The target is a haloacid dehalogenase from Pseudoalteromonas.

Target sequence: MSLLAIYFDLDGTLVDSEHLHAVSWNKVLTEYGLSFSEDEFCQQYAGKPTLEAAKTIVSEHGLEITPSALANLKHVVFSDISKNQLPELLPGAKDLLTWCKKQGLKLALVTGSAKAEATAILSGHNLTPFFDVIYTRDDVELPKPHPEPYQLAIAQFALTAESGLAIEDTVAGSTSAKAAGLFTVVVPNKYTMSSDFSHVDLRCKDLTAVKALIASKL

Starting minibinder sequence: DDPFAEEIGSFEYPPRPNAYSVRLTENAIRFYDKKDNLLKRFKKDPGNKDSSTEWEKKKAKSLVEDEEELSDFTPEQLAFVKMILIFIFFR

Predicted complex (target, then binder):
Amino acid sequence: MSLLAIYFDLDGTLVDSEHLHAVSWNKVLTEYGLSFSEDEFCQQYAGKPTLEAAKTIVSEHGLEITPSALANLKHVVFSDISKNQLPELLPGAKDLLTWCKKQGLKLALVTGSAKAEATAILSGHNLTPFFDVIYTRDDVELPKPHPEPYQLAIAQFALTAESGLAIEDTVAGSTSAKAAGLFTVVVPNKYTMSSDFSHVDLRCKDLTAVKALIASKL
Amino acid sequence: DDPFAEEIGSFEYPPRPNAYSVRLTENAIRFYDKKDNLLKRFKKDPGNKDSSTEWEKKKAKSLVEDEEELSDFTPEQLAFVKMILIFIFFR
Repeated sequence: MSLLAIYFDLDGTLVDSEHLHAVSWNKVLTEYGLSFSEDEFCQQYAGKPTLEAAKTIVSEHGLEITPSALANLKHVVFSDISKNQLPELLPGAKDLLTWCKKQGLKLALVTGSAKAEATAILSGHNLTPFFDVIYTRDDVELPKPHPEPYQLAIAQFALTAESGLAIEDTVAGSTSAKAAGLFTVVVPNKYTMSSDFSHVDLRCKDLTAVKALIASKL
Repeated sequence: DDPFAEEIGSFEYPPRPNAYSVRLTENAIRFYDKKDNLLKRFKKDPGNKDSSTEWEKKKAKSLVEDEEELSDFTPEQLAFVKMILIFIFFR
């Protein structure tokens, strides 16, 4: 088996963005009389695509707005806030991307975030040039945990899943990657470190461990 | 056995809380139990000119294929440690 491609999740894997997503949601939801603590919100919705979270919120709270319209309001608020609060890279993220490119690996970004949110983060950190393909929530019909987002990236490379490795931080995202047939590792964060990832191949402490793992497979 | 040696990677299995771990440094492979107690350390000989990655892969192969150097491990310790090495180096 020869490793040819790496499939990266964005939020909580390469960038510490869950705080900004939580703040954006609370700002929108205040207009509807709703408020969540950041911890409460992130435990429920971290890693969930914006439209899927909007569907759940509208349904559970009986809001007088369509899920699509609520999701759009969140995107506008996120974009506005991110002008002054670009989420920080997680330790080792840029080093890992740089190193993988030097090895000649194909790199994909497969994110549950909307295109506007992903673009803001990627351009703000100058990460866009690292990725040979980028699949956002807007590019798929069936989001994580469905395998489609990763299946599309694999097919775009004209590769098999056996030549790829996926890096995720959530149960939903890692389920999506495993269902697509990828060797899948998780790097949990403070919101997901207690989760059961028994469905994946390996848990890595951090992105430095991921780099060492990839090196061992070359 | 330098406690300040730079950690190259830390890997846990099963991928859930309270897991066995393997930690790689420049010149050693260390195995830890579920409570983070050191079970065993294998040190690269100073005269060995292999890179850390080359040496680690060769050592892992040896340990997976011939369990004699891990004969003091319980069956559980052996099973999980071998699984970690296989996932790191051979899958």

All structures and binding effects described here are computed predictions, not experimental measurements.

## Trial 1: F87L

F87L, in the binder's second helix, is predicted to strengthen binding greatly. The starting design cannot be placed reliably on the target, whereas Leu87 rests against target Phe183, Asp201 and Leu202, and its backbone hydrogen-bonds to target Lys217. Leucine probably fits this largely hydrophobic patch better than a bulky ring does. This variant becomes the running best.

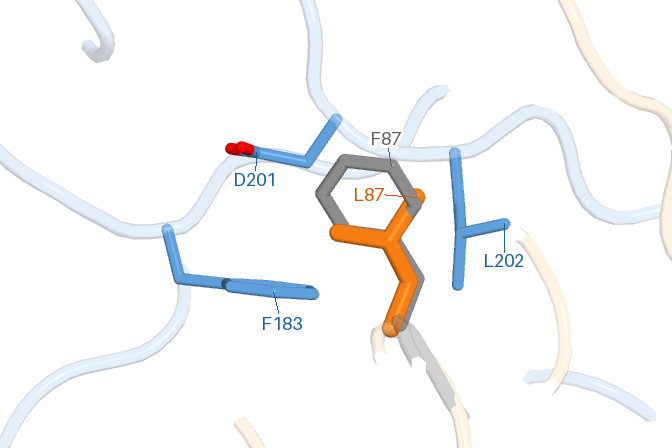
F87L beside target Phe183, Asp201 and Leu202, with the old side chain gray, the new one orange and target residues blue. The close-ups each come from a single predicted structure, whose polar contacts are dashed; the discussion ignores those that don't recur across predictions.

## Trial 2: L87D

At the same position, L87D is predicted to weaken binding sharply. Aspartate keeps the contacts with target Leu202 and Lys217 but loses Phe183 and Asp201. The binder shifts, and its Ile84 no longer packs against target Leu202. A negative charge likely suits neither the hydrophobic patch nor its acidic neighbour, so Leu87 stays.

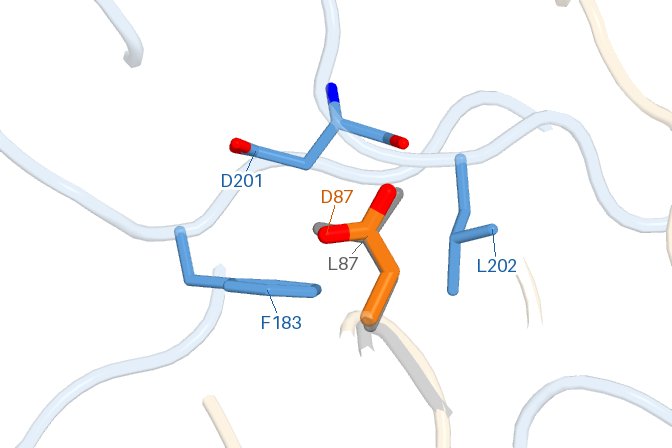
L87D beside target Phe183, Asp201 and Leu202.

## Trial 3: P17T

The loop mutation P17T is predicted to weaken binding severely. Binder Pro17 lies against target Ser194, but with threonine no reliable binding mode emerges. Proline's ring may help shape the loop for that contact, and it is retained.

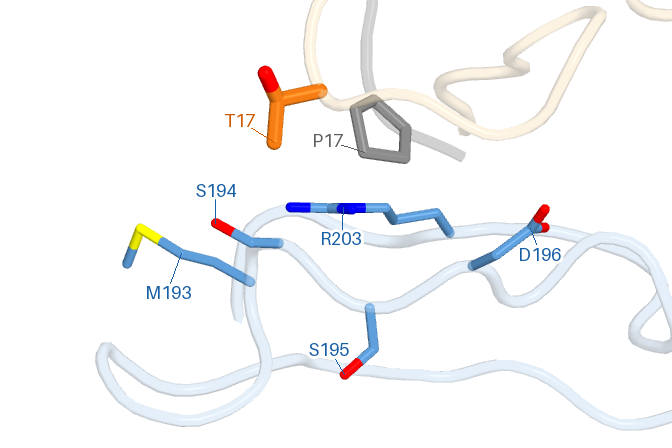
P17T laid onto the earlier design's pose, near target Met193, Ser194, Ser195, Asp196 and Arg203.

## Trial 4: S10V

In the binder's first strand, S10V is predicted to strengthen binding. Serine and valine both touch target Lys205 and share a backbone hydrogen bond with it. Elsewhere, binder Tyr13 gains contact with target Asp201, while binder Glu7 loses its salt bridge to target Lys205 and binder Ile84 eases off target Leu202. Valine's preference for strands may steady the backbone pairing. S10V joins F87L in the running best.

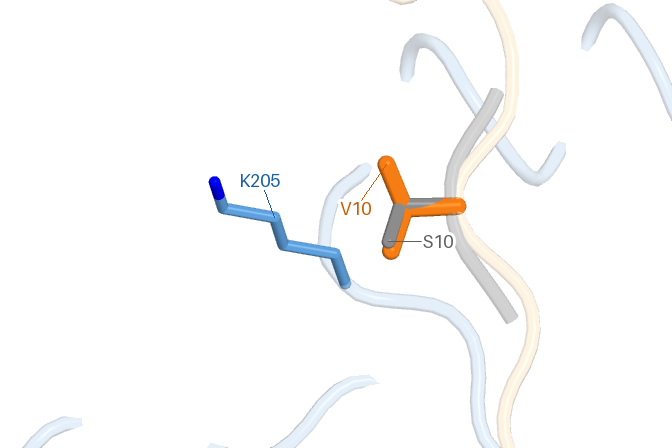
S10V beside target Lys205.

## Trial 5: T53L

T53L, in the binder's first helix, leaves predicted binding essentially unchanged. Threonine only grazes target Ala215 and Ser216, and leucine adds an equally faint touch on Ala212. Binder Glu7 regains its salt bridge to target Lys205 and binder Arg16 meets target Asp196, without net benefit. The position seems peripheral, and Thr53 stays.

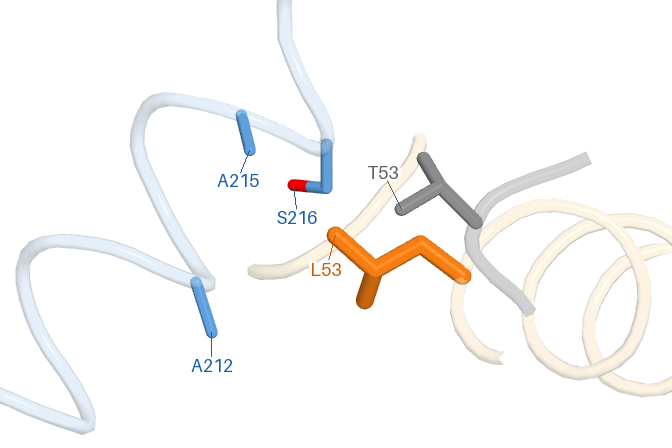
T53L near target Ala212, Ala215 and Ser216.

## Trial 6: P17G

Binding is predicted to weaken with P17G. Glycine gives up proline's contact with target Ser194. Binder Pro15 also loses its backbone hydrogen bond to target Phe197, and binder Tyr13 leaves target Asp201. Glycine's flexibility plausibly loosens this whole stretch, so the running best keeps Pro17.

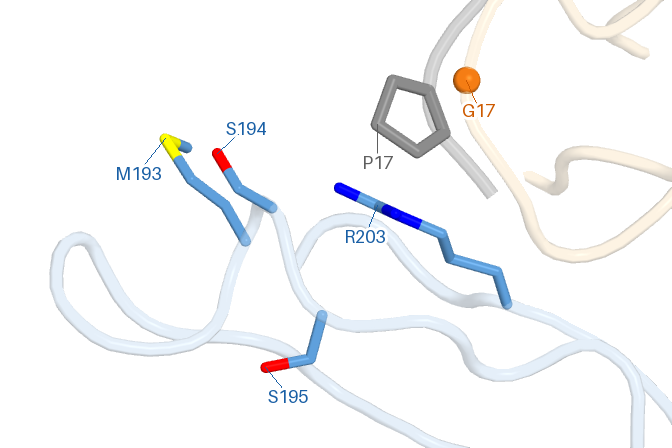
P17G near target Met193, Ser194, Ser195 and Arg203.

## Trial 7: Y13K

Y13K, in the first strand, is predicted to weaken binding greatly. Binder Tyr13 leans on target Asp201, and although lysine could in principle pair with that acid, the variant has no dependable placement. The aromatic ring may provide packing or strand support that a flexible, charged chain cannot. Tyr13 remains.

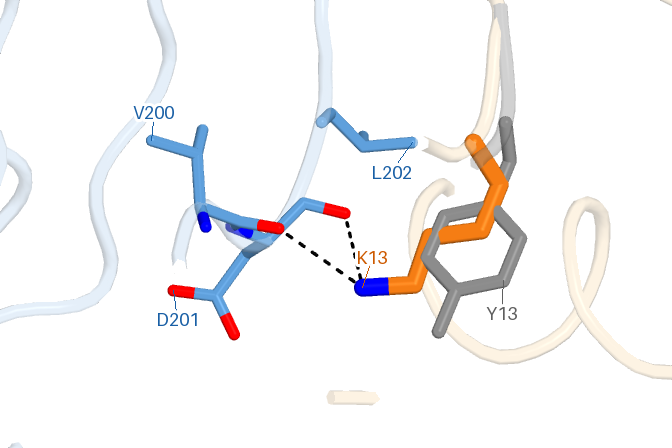
Y13K near target Val200, Asp201 and Leu202.

## Trial 8: I88F

In the second helix, I88F is predicted to weaken binding drastically. Binder Ile88 sits against target Leu213, with backbone hydrogen bonds to target Ser216 and Lys217. With phenylalanine, the complex can no longer be modelled with confidence. As at binder position 87, an aromatic ring is probably the wrong shape for the space. Ile88 is kept.

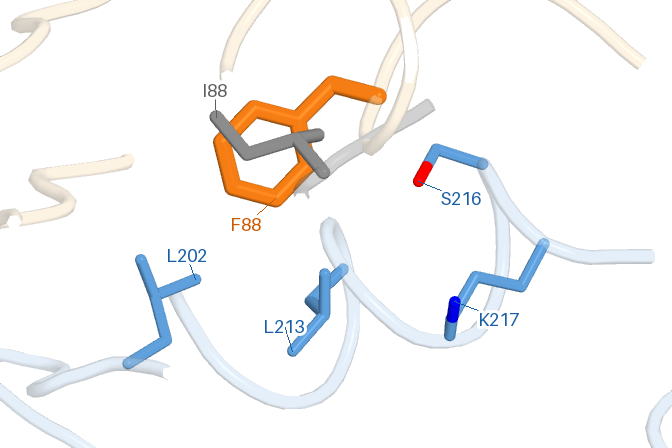
I88F near target Leu202, Leu213, Ser216 and Lys217.

## Trial 9: P15G

The loop mutation P15G is predicted to weaken binding. Binder Pro15 nestles among target Phe197, Val200, Leu202 and Arg203 and hydrogen-bonds to the Phe197 backbone, whereas glycine merely brushes target Ser198. Binder Pro14 picks up target Val200 and Asp201 as binder Tyr13 loses Asp201, but this apparently cannot replace the missing ring. Pro15 stays.

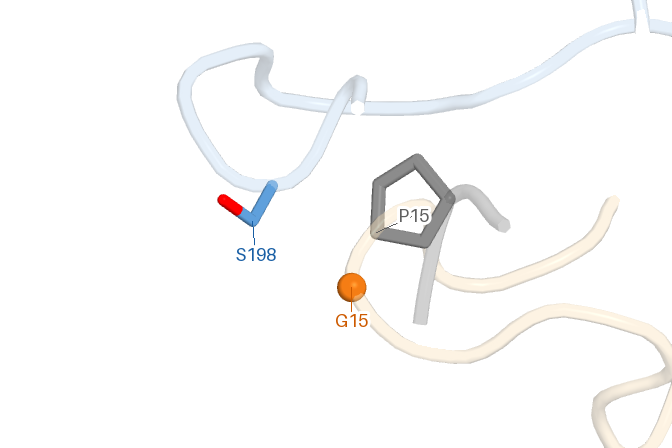
P15G near target Ser198, with the old binder laid onto the new pose.

## Trial 10: P17E

With P17E, predicted binding stays about the same. Glutamate keeps the contact with target Ser194, adds a hydrogen bond to it and reaches target Met193. These gains may offset the loss of the backbone hydrogen bond between binder Pro15 and target Phe197. The mutation is not carried forward.

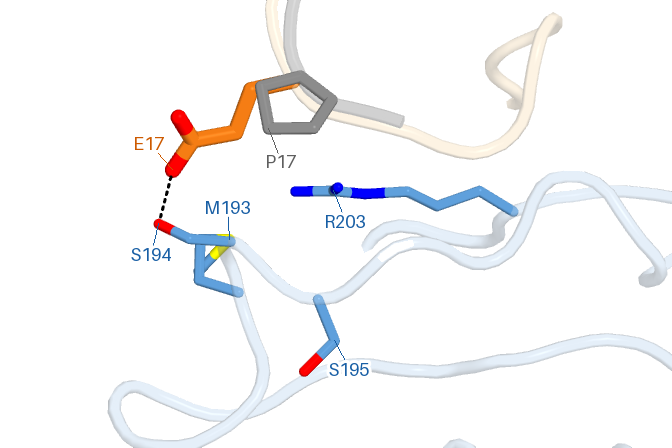
P17E near target Met193, Ser194, Ser195 and Arg203.

## Trial 11: V10R

V10R is predicted to weaken binding substantially. Arginine preserves valine's packing and backbone pairing with target Lys205, but brings a positive charge close to that lysine. Binder Ile88 also loses its backbone hydrogen bond to target Lys217. Charge repulsion is a likely cause of the decline, and Val10 is retained.

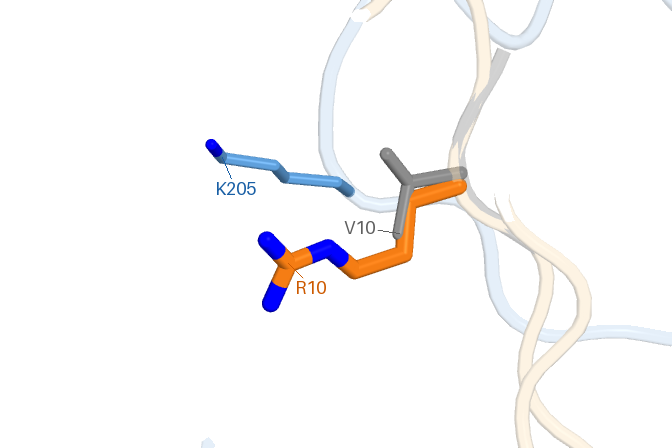
V10R beside target Lys205.

## Trial 12: I84L

I84L, in the second helix, is predicted to strengthen binding. Both side chains only skim target Leu202, so the contacts do not explain the gain. One possibility is that leucine, which does not branch at the beta carbon, sits more comfortably in a helix. I84L enters the running best alongside F87L and S10V.

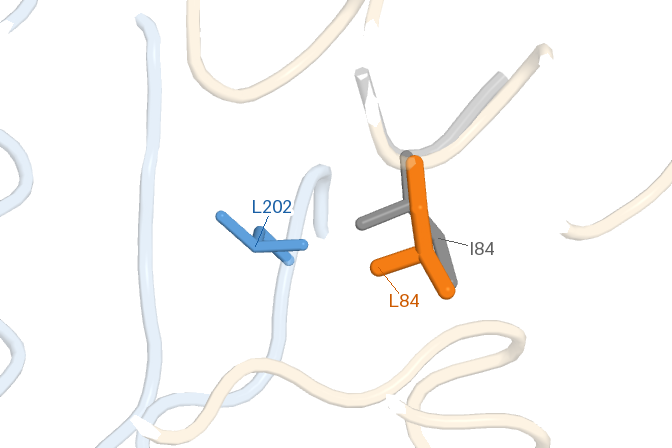
I84L near target Leu202.

## Trial 13: P17W

Binding is predicted to weaken steeply with P17W. Tryptophan loses target Ser194 and finds no lasting partner. Binder Phe11 and Glu12 lose their packing on target Ala212 and Arg203 respectively, and the backbone hydrogen bond from binder Pro15 to target Phe197 disappears. The large ring seems to disturb both loop and strand, so Pro17 stays.

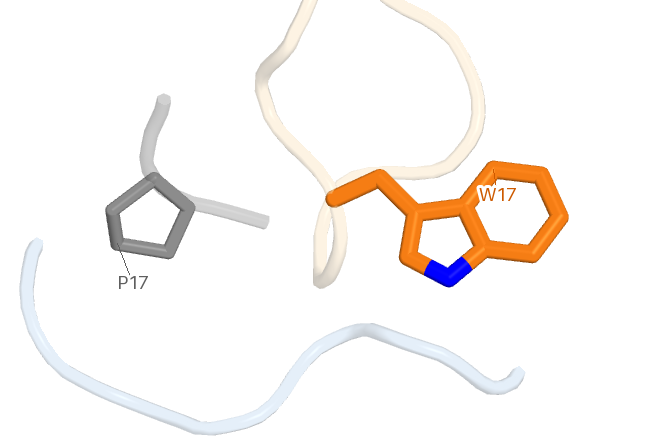
P17W with the old binder laid onto the new pose and no target residue close enough to draw.

## Trial 14: P17G

Made in the design that now carries Leu84, P17G is again predicted to weaken binding and is set aside. Glycine trades target Ser194 for a glancing touch on target Arg203, and binder Pro15 loses its hydrogen bond to target Phe197. The tolerated glutamate also loses that bond, which suggests that holding Ser194 is what distinguishes the better residues here.

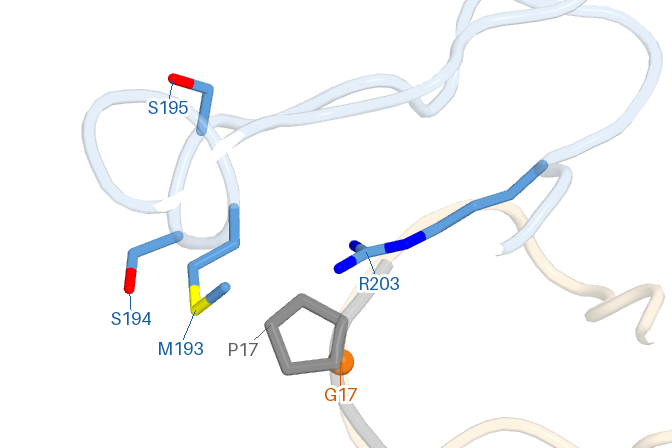
P17G near target Met193, Ser194, Ser195 and Arg203.

## Trial 15: R16D

The loop mutation R16D is predicted to weaken binding greatly. Binder Arg16 lightly touches target Ser195, Asp196, Ser198 and Arg203, while aspartate makes no stable contact. Binder Pro15 loses its hydrogen bond to target Phe197, and binder Pro17 leaves target Ser194. Repulsion from target Asp196 may push the loop away. Arg16 is kept.

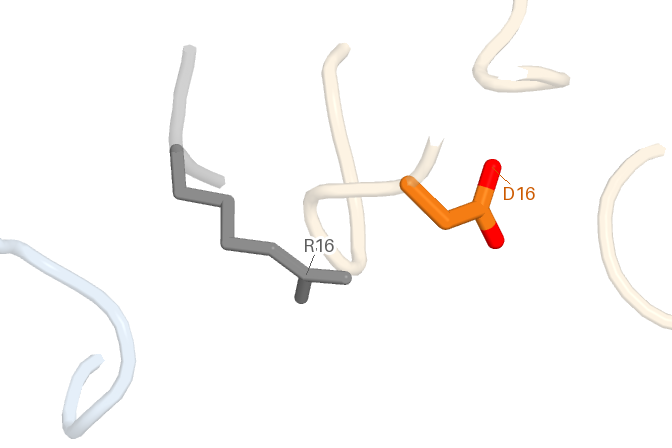
R16D with the old binder laid onto the new pose and no target residue close enough to draw.

## What this target wants from a binder

The best design overall carries S10V, I84L and F87L. Its interface is modelled with confidence, and it is predicted to bind far more strongly than the starting design.

Final sequence: DDPFAEEIGVFEYPPRPNAYSVRLTENAIRFYDKKDNLLKRFKKDPGNKDSSTEWEKKKAKSLVEDEEELSDFTPEQLAFVKMLLILIFFR

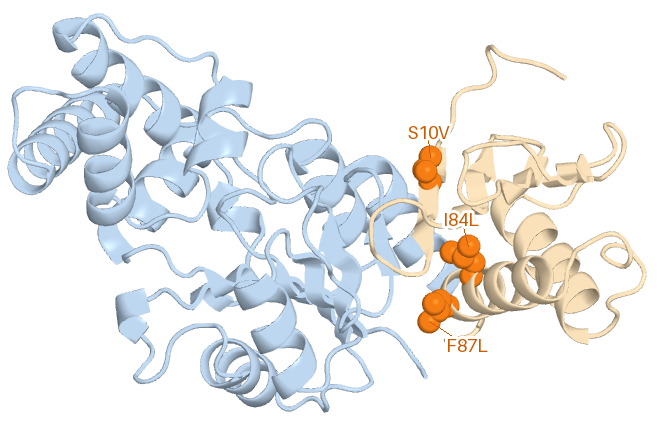
The final complex, with the target pale blue, the binder pale orange and the side chains changed by S10V, I84L and F87L as orange spheres.

The predictions favor a binder strand that pairs with the target backbone, through Val10 to target Lys205 and Glu12 to target Arg203. Position 10 does best with an uncharged, strand-forming side chain, and position 13 prefers tyrosine to lysine. Binder Glu12 also forms a salt bridge with Arg203, and binder Phe11 packs among target Leu202, Cys204, Ala209, Ala212 and Leu213, though neither is tested by mutation.

In the binder's loop, they favor Pro15 against target Phe197, Val200 and Arg203, arginine over aspartate at position 16, and a residue at position 17 that holds target Ser194, as proline and glutamate do.

In the second helix, they favor medium-sized aliphatic side chains: leucine at position 84, Leu87 against target Phe183 and Leu202, and Ile88 against target Leu213. Binder Phe89 and Arg91, both untested, extend this patch by touching target Ser216 and Phe183 respectively.

The binder choices to avoid, by these predictions, are phenylalanine at 87 or 88, negative charge at 16 or 87, positive charge at 10 or 13, glycine in place of Pro15 or Pro17, and threonine or tryptophan at 17.